Q: The target is the Smr domain-containing protein from Caenorhabditis remanei.

Target sequence: MDFKSRPMIVFNLKHKEEKKKFHETIKKMHERKNKEVDHFKRQQLKEDIDNKIVNWNQNLYPKSWKYFDPHFMSEEGLAMYAEVVYNTMGVGSFTFNTGCGNHSPNGVSANQMRLLKMFKGRPGCTVRIDKYNIGLVILERRY

Starting minibinder: MLTYRELANLKLKARRDFVDSLDPSGSPERYLAAKREYVAALEEFERARVARGGIPSQRLSWRRR

In silico complex, binder last:
């Protein structure tokens, strides 16, 4: 299997540029949410942000069908999406790139802890932080 | 009939209850009831939001699988 370095390098650079633009959009949405004083409107903005992150990962710029990048996502939104993943993934593994995030403003460590707590002890599955990249949470289903 | 604010409040409560039901100590019955209540509350709230000029949400597509 020969590696085609030039097309892969260009593809990876475009993905990084588009991801930066997407994250800038998400950060602006968080800023608008934080200025919203009405509790219900602020909560709706939080959910709109989570939905946009899901749409990006699934439809607009997916890295793979076994991967999800929940950076800047709410803890509750991630739990709800991870439940969908659990129920649809089948046997195998799925990766959440939460980041290990020293001082991440959107709770990167909180998102890791939520996933670990949520799946710990579920029959037929394991959840763990990757040995080599501590920013990854790996969900595995045996059945 | 419930007001728009009341529908939003019910959706928020049902969402929290559903998220809480995802913890491993919950029962299958609690999970299924909380899921049904959340989907129903979300759908009713979304209909009211669209009726007031909101753009249809893509949130329900999370459940097509």
């Amino acid at each position: 299997m020969d590696f085609k370095s030039r097309p892969m390098i260009v593809f990876n650079l475009k993905h990084k540029e588009e991801k930066k633009k997407f994250h800038e959009t998400i950060k602006k949405m968080h800023e608008r949410k934080n200025k919203e004083v009405d509790h219900f409107k602020r909560q709706q903005l939080k959910e709109d942000i989570d939905n946009k992150i899901v749409n990006w990962n699934q439809n607009l710029y997916p890295k793979s069908w076994k991967y999800f990048d929940p950076h800047f996502m709410s803890e509750e939104g991630l739990a709800m999406y991870a439940e969908v993943v659990y129920n649809t993934m089948g046997v195998g593994s799925f990766t959440f790139n939460t980041g290990c995030g020293n001082h991440s403003p959107n709770g990167v460590s909180a998102n890791q802890m939520r996933l670990l707590k949520m799946f710990k002890g579920r029959p037929g599955c394991t959840v763990r932080i990757d040995k080599y990249n501590i920013g990854l949470v790996i969900l595995e289903r045996r059945y | 009939m419930l007001t728009y604010r009341e529908l939003a409040n019910l959706k928020l409560k049902a969402r929290r209850d559903f998220v809480d039901s995802l913890d491993p100590s919950g029962s299958p019955e609690r999970y299924l009831a909380a899921k049904r209540e959340y989907v129903a509350a979300l759908e009713e709230f979304e209909r009211a939001r669209v009726a007031r000029g909101g753009i249809p949400s893509q949130r329900l597509s999370w459940r097509r699988r």

A: All structures and binding effects here are computed predictions, with nothing measured in an experiment.

Q: What does the swap Y31R do in the binder's second helix?

A: It is predicted to improve binding, so this variant becomes the template, the design that later swaps build on. Binder Tyr31 hydrogen-bonds to target Glu83, whereas arginine forms a salt bridge with it, despite lying against the positively charged target Arg122. Binder Phe18 also gains contact with Glu83. The new charge pair plausibly outweighs both the repulsion and the loss of the binder's polar links to target Arg114 and Arg122.

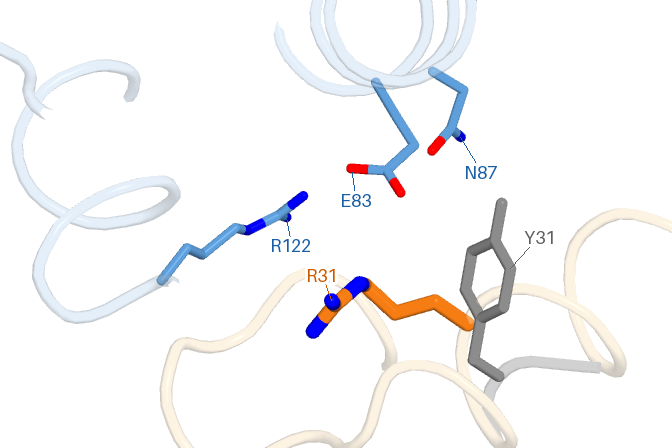
Y31R is shown with the old side chain in gray, the new one in orange, and target Glu83, Asn87 and Arg122 in blue. Each close-up shows one of several predicted models, with close polar atoms joined by dashes; the text goes by what most predictions agree on, which may be fewer bonds.

Q: How about K11I, in the first helix?

A: This variant is predicted to bind far more weakly than the template. Binder Lys11 makes a hydrogen bond to target Gln44 and a salt bridge to target Glu47. An isoleucine side chain can make neither, which may be why no reliable binding arrangement emerges.

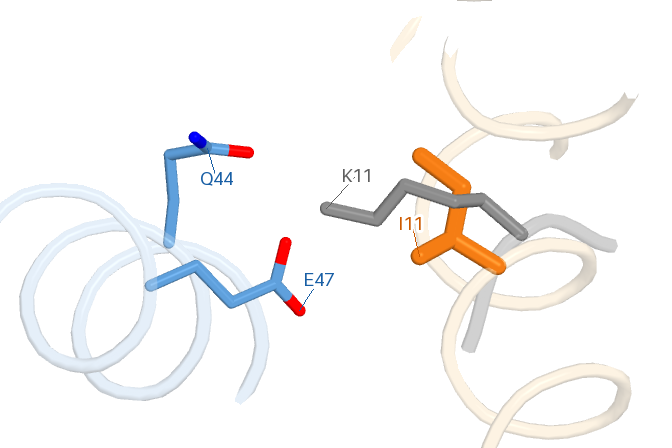
K11I is overlaid on the template's pose beside target Gln44 and Glu47.

Q: And V19P, further along that helix?

A: That swap is expected to hurt badly. Binder Val19 rests against target Glu76 and Met80, but with proline the binder cannot be placed with any certainty. Proline lacks the backbone hydrogen that a helix needs, so it probably distorts this stretch of the binding face.

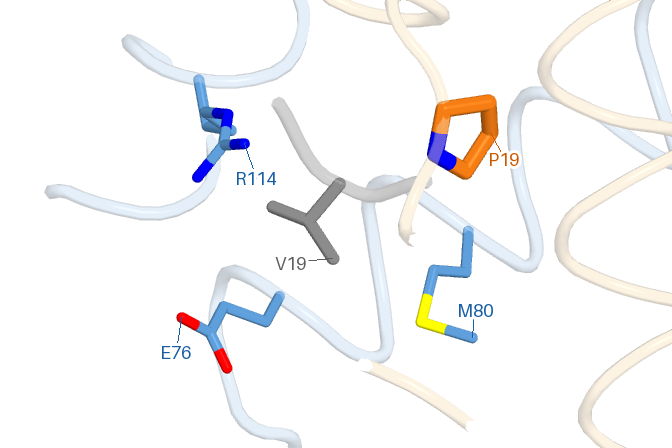
V19P is superimposed on the template's pose with target Glu76, Met80 and Arg114.

Q: What happens with R5F, near the binder's amino terminus?

A: It is predicted to impair binding severely. Binder Arg5 pairs with target Asp38 and leans on target Phe40, while the variant has no dependable placement. A second aromatic ring might seem a good partner for Phe40, but it apparently cannot stand in for the charged side chain.

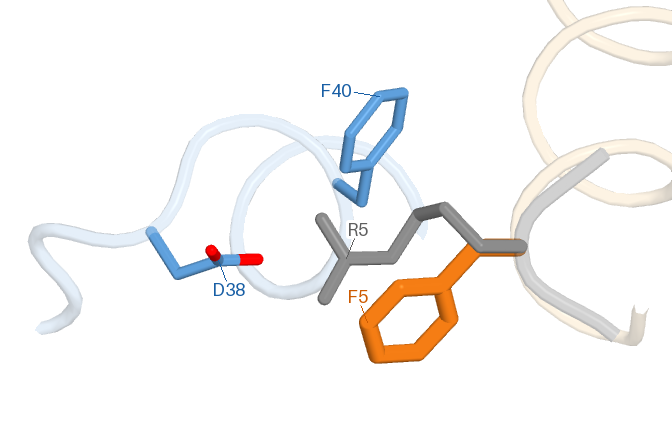
R5F is laid over the template's pose near target Asp38 and Phe40.

Q: What about R59I, in the third helix?

A: Tighter binding is predicted, and the template now carries Y31R+R59I. Binder Arg59 hydrogen-bonds to target Asn51; isoleucine gives up that bond and fits against target Glu47 and Asn51. A compact side chain may sit more comfortably here. The contacts do not fully explain the gain, since binder Arg15 also loses its salt bridge to target Asp50, and binder Phe18 its contact with target Glu83.

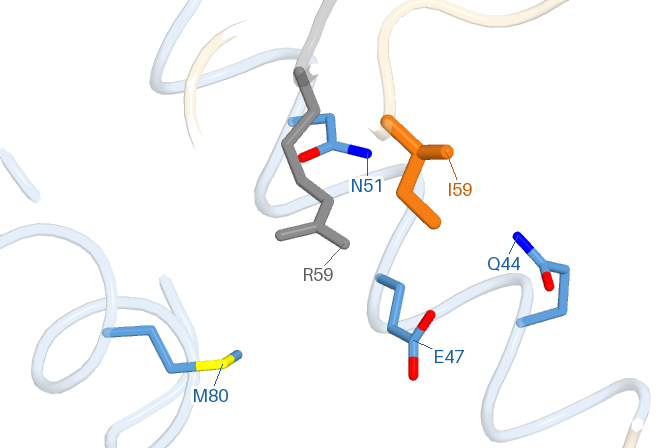
R59I appears with target Gln44, Glu47, Asn51 and Met80.

Q: How does P24K fare, in the loop after the first helix?

A: Predicted binding is about the same, so the template keeps proline. Binder Pro24 touches target Lys117, whereas lysine finds no lasting partner. Neighboring binder Asp23 picks up the Lys117 contact and a salt bridge to target Arg114, which may compensate.

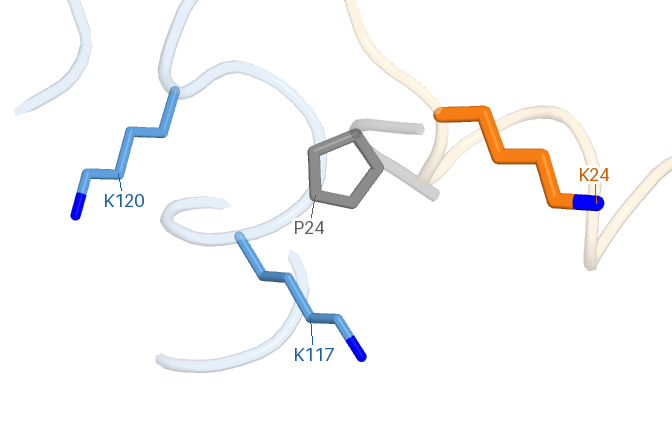
P24K is drawn beside target Lys117 and Lys120.

Q: Back in the third helix, what does I59T do?

A: It is expected to make little difference, and isoleucine stays. Threonine keeps the contact with target Asn51 and trades target Glu47 for Asn55. Both side chains are short and branched, which suggests that size matters more here than being strictly hydrophobic.

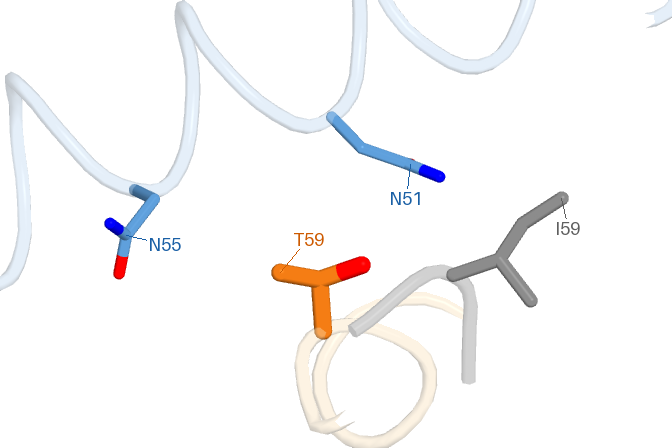
I59T is shown with target Asn51 and Asn55, with the template laid onto the variant's pose.

Q: And L12V, in the first helix?

A: Binding is predicted to be essentially unchanged, and the swap is not kept. In the template, binder Leu12 lies against target Gln43, while valine meets target Phe40 instead. One modest packing contact seems to substitute for another.

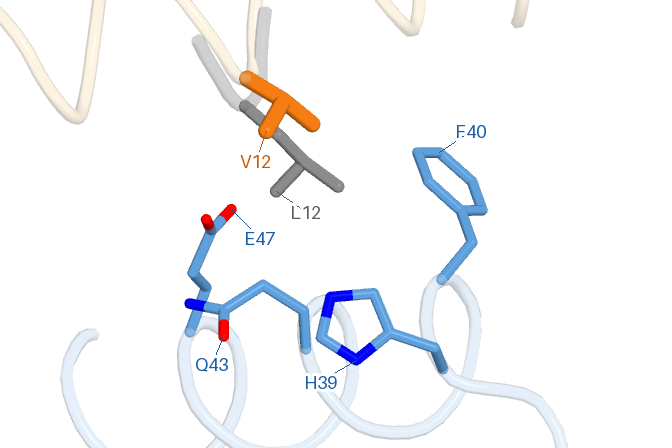
L12V appears among target His39, Phe40, Gln43 and Glu47.

Q: What is the effect of F18N, on the same helix?

A: The variant is predicted to bind much more weakly. The ring of binder Phe18 sits against target Met80, and with asparagine the complex has no well-defined arrangement. A small polar amide is probably a poor partner for the greasy methionine side chain.

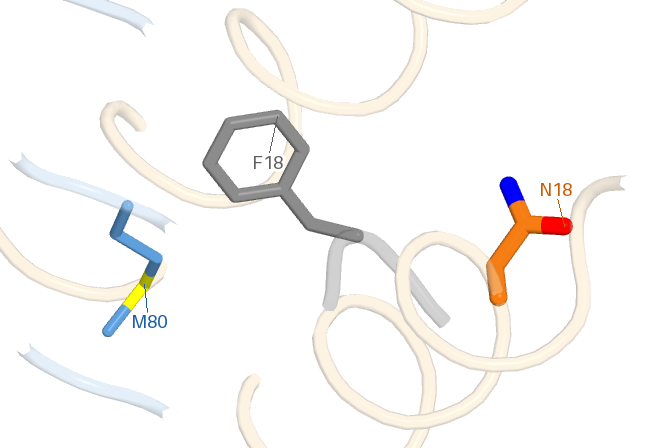
F18N is overlaid on the template's pose next to target Met80.

Q: What about L12K?

A: A large loss of binding is predicted. The contact between binder Leu12 and target Gln43 gives way to an uncertain placement of the whole binder. Since valine is tolerated, the likely problem is putting a long, charged side chain where a nonpolar one fits.

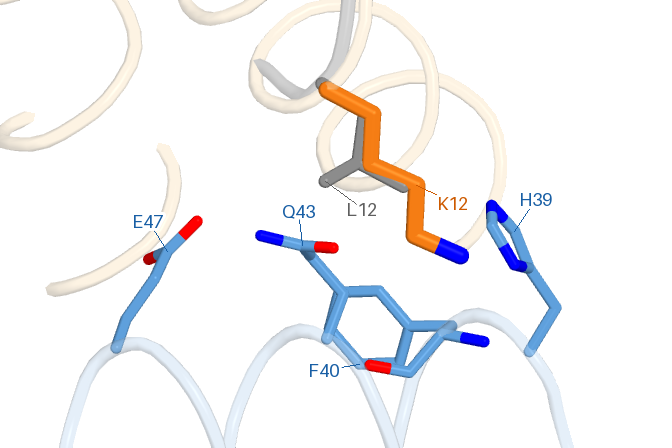
L12K is superimposed on the template's pose with target His39, Phe40, Gln43 and Glu47.

Q: How does Y4F compare, early in the first helix?

A: It is expected neither to help nor to hurt, so tyrosine remains. Binder Tyr4 only grazes target Phe40, and phenylalanine makes no consistent contact. The hydroxyl appears to contribute little at this edge of the interface.

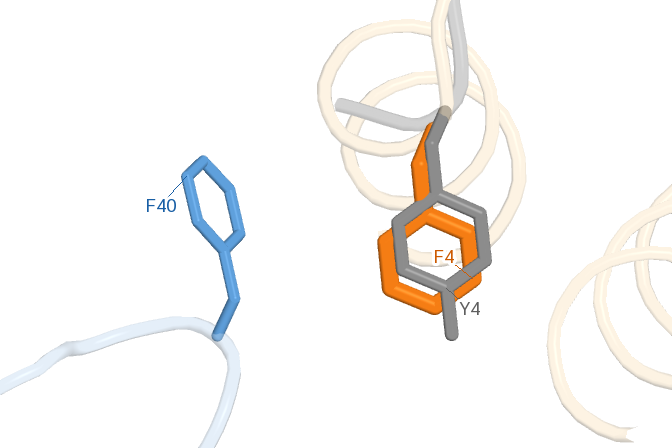
Y4F is drawn with target Phe40.

Q: And Y38I, in the second helix?

A: This swap is predicted to impair binding sharply. Binder Tyr38 is another aromatic residue lying against target Met80, and the isoleucine variant settles into no trustworthy position. The shorter, branched side chain may be unable to cover the surface that the ring does.

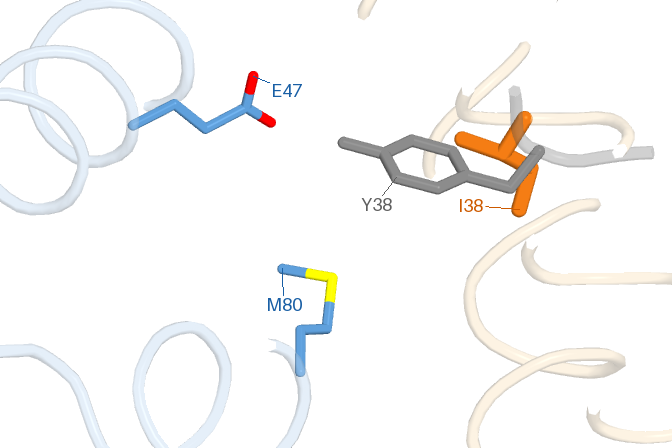
Y38I is laid over the template's pose beside target Glu47 and Met80.

Q: What does P24A do in the loop?

A: Predicted binding holds about level, and the template is unchanged. Alanine loses proline's contact with target Lys117, while binder Asp23 gains a salt bridge to target Arg114. Together with the lysine variant, this suggests that the loop does not depend on proline.

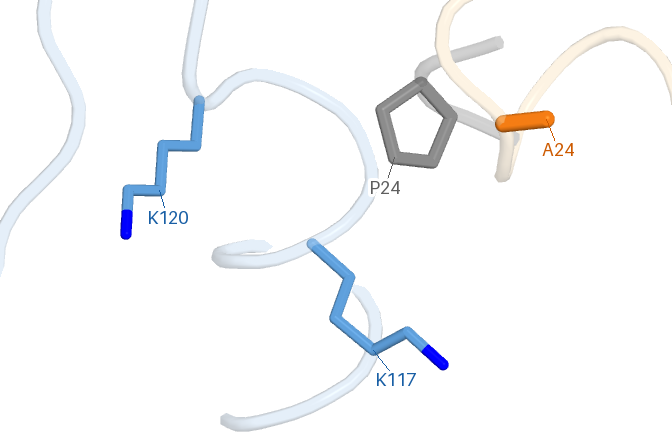
P24A appears near target Lys117 and Lys120.

Q: What does R5F do now that the template includes R59I?

A: It is again expected to hurt greatly. The salt bridge to target Asp38 disappears and the binder shifts, putting its Phe5 against target Val54, Met73, Met80 and Tyr81. Binder Lys11, Arg15 and Trp62 lose their respective contacts with target Gln44, Met80 and Val84. The new hydrophobic contacts seem to come at the expense of the established interface.

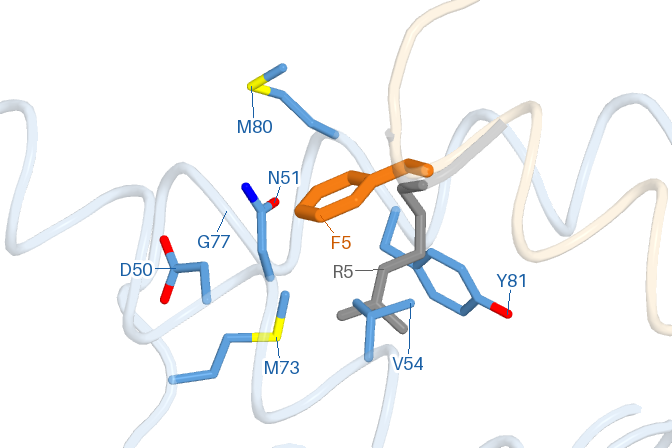
R5F is shown with target Val54, Met73, Met80 and Tyr81, with the template laid onto the variant's pose.

Q: How about R31Q, in the second helix?

A: Much weaker binding is predicted. Binder Arg31 forms a salt bridge with target Glu83, whereas glutamine merely brushes target Glu83 and Arg122. Removing the repulsion from Arg122 does not rescue it, nor does a bridge from binder Asp23 to target Arg114. Arginine outranks both tyrosine and glutamine, which points to the value of its charge and reach.

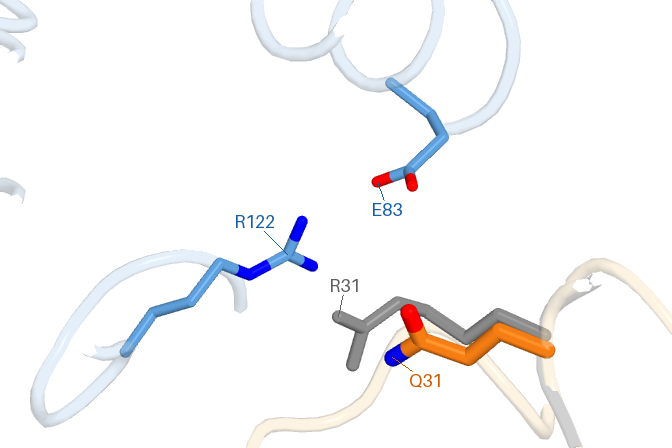
R31Q is drawn with target Glu83 and Arg122.

Q: What happens with R63L, in the third helix?

A: This variant is predicted to bind more tightly and becomes the template. Binder Arg63 hydrogen-bonds to target Asn51, while leucine makes only glancing contact with target Val84. Binder Ser57 now hydrogen-bonds to Asn51, and binder Asp23 pairs with target Arg114. The benefit may therefore be indirect, although the Asp23 bridge also appears in variants that do not improve.

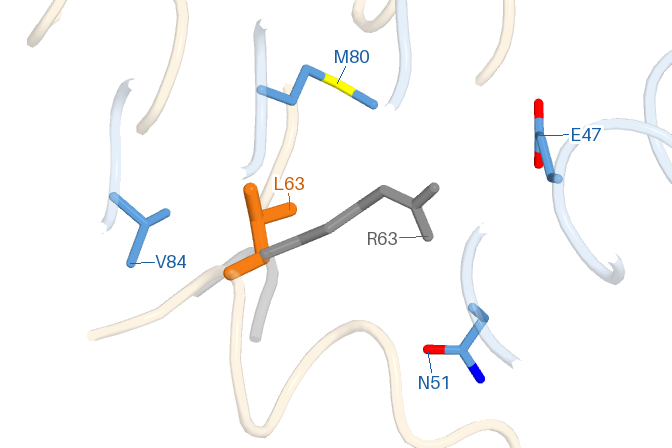
R63L appears with target Glu47, Asn51, Met80 and Val84.

Q: And L22K, at the end of the first helix?

A: It is predicted to weaken binding considerably. Binder Leu22 nestles among target Ala79, Met80, Glu83 and Met118, and the lysine variant has no convincing placement. Although Glu83 offers an opposite charge, burying lysine in this mostly nonpolar patch probably costs too much.

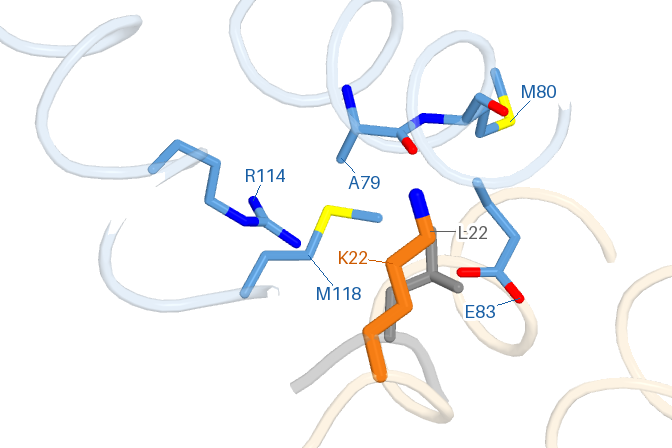
L22K is overlaid on the template's pose with target Ala79, Met80, Glu83, Arg114 and Met118.

Q: Which design ranks highest overall?

A: The one carrying Y31R+R59I+R63L, which is predicted to bind far more tightly than the start and has a confidently modelled interface.

Its sequence: MLTYRELANLKLKARRDFVDSLDPSGSPERRLAAKREYVAALEEFERARVARGGIPSQILSWLRR

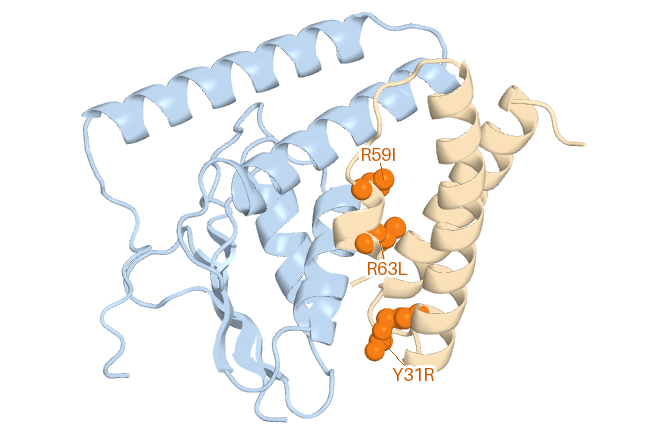
The whole complex has the target in pale blue, the binder in pale orange and the side chains of Y31R+R59I+R63L as orange spheres.

Q: What does this target want from a binder?

A: The predictions favor a hydrophobic core around target Met80, with aromatic rings at binder positions 18 and 38 and aliphatic side chains at 19 and 22. Binder Arg15 and Trp62 also contact Met80, though no swap tests them. Around that core, they favor positive charges facing the target's acids: binder Lys11 with Glu47, and binder Arg31 with Glu83.

Binder position 12 suits leucine or valine, 59 a compact isoleucine or threonine, and 63 leucine over arginine. Arginine is preferred to phenylalanine at 5, although its bridge to target Asp38 is not seen in the top design. Positions 4 and 24 tolerate the swaps tried.

The predictions argue against proline within the first helix, lysine at the nonpolar positions 12 and 22, smaller replacements for the rings beside target Met80, and removing the charge at binder position 11 or 31.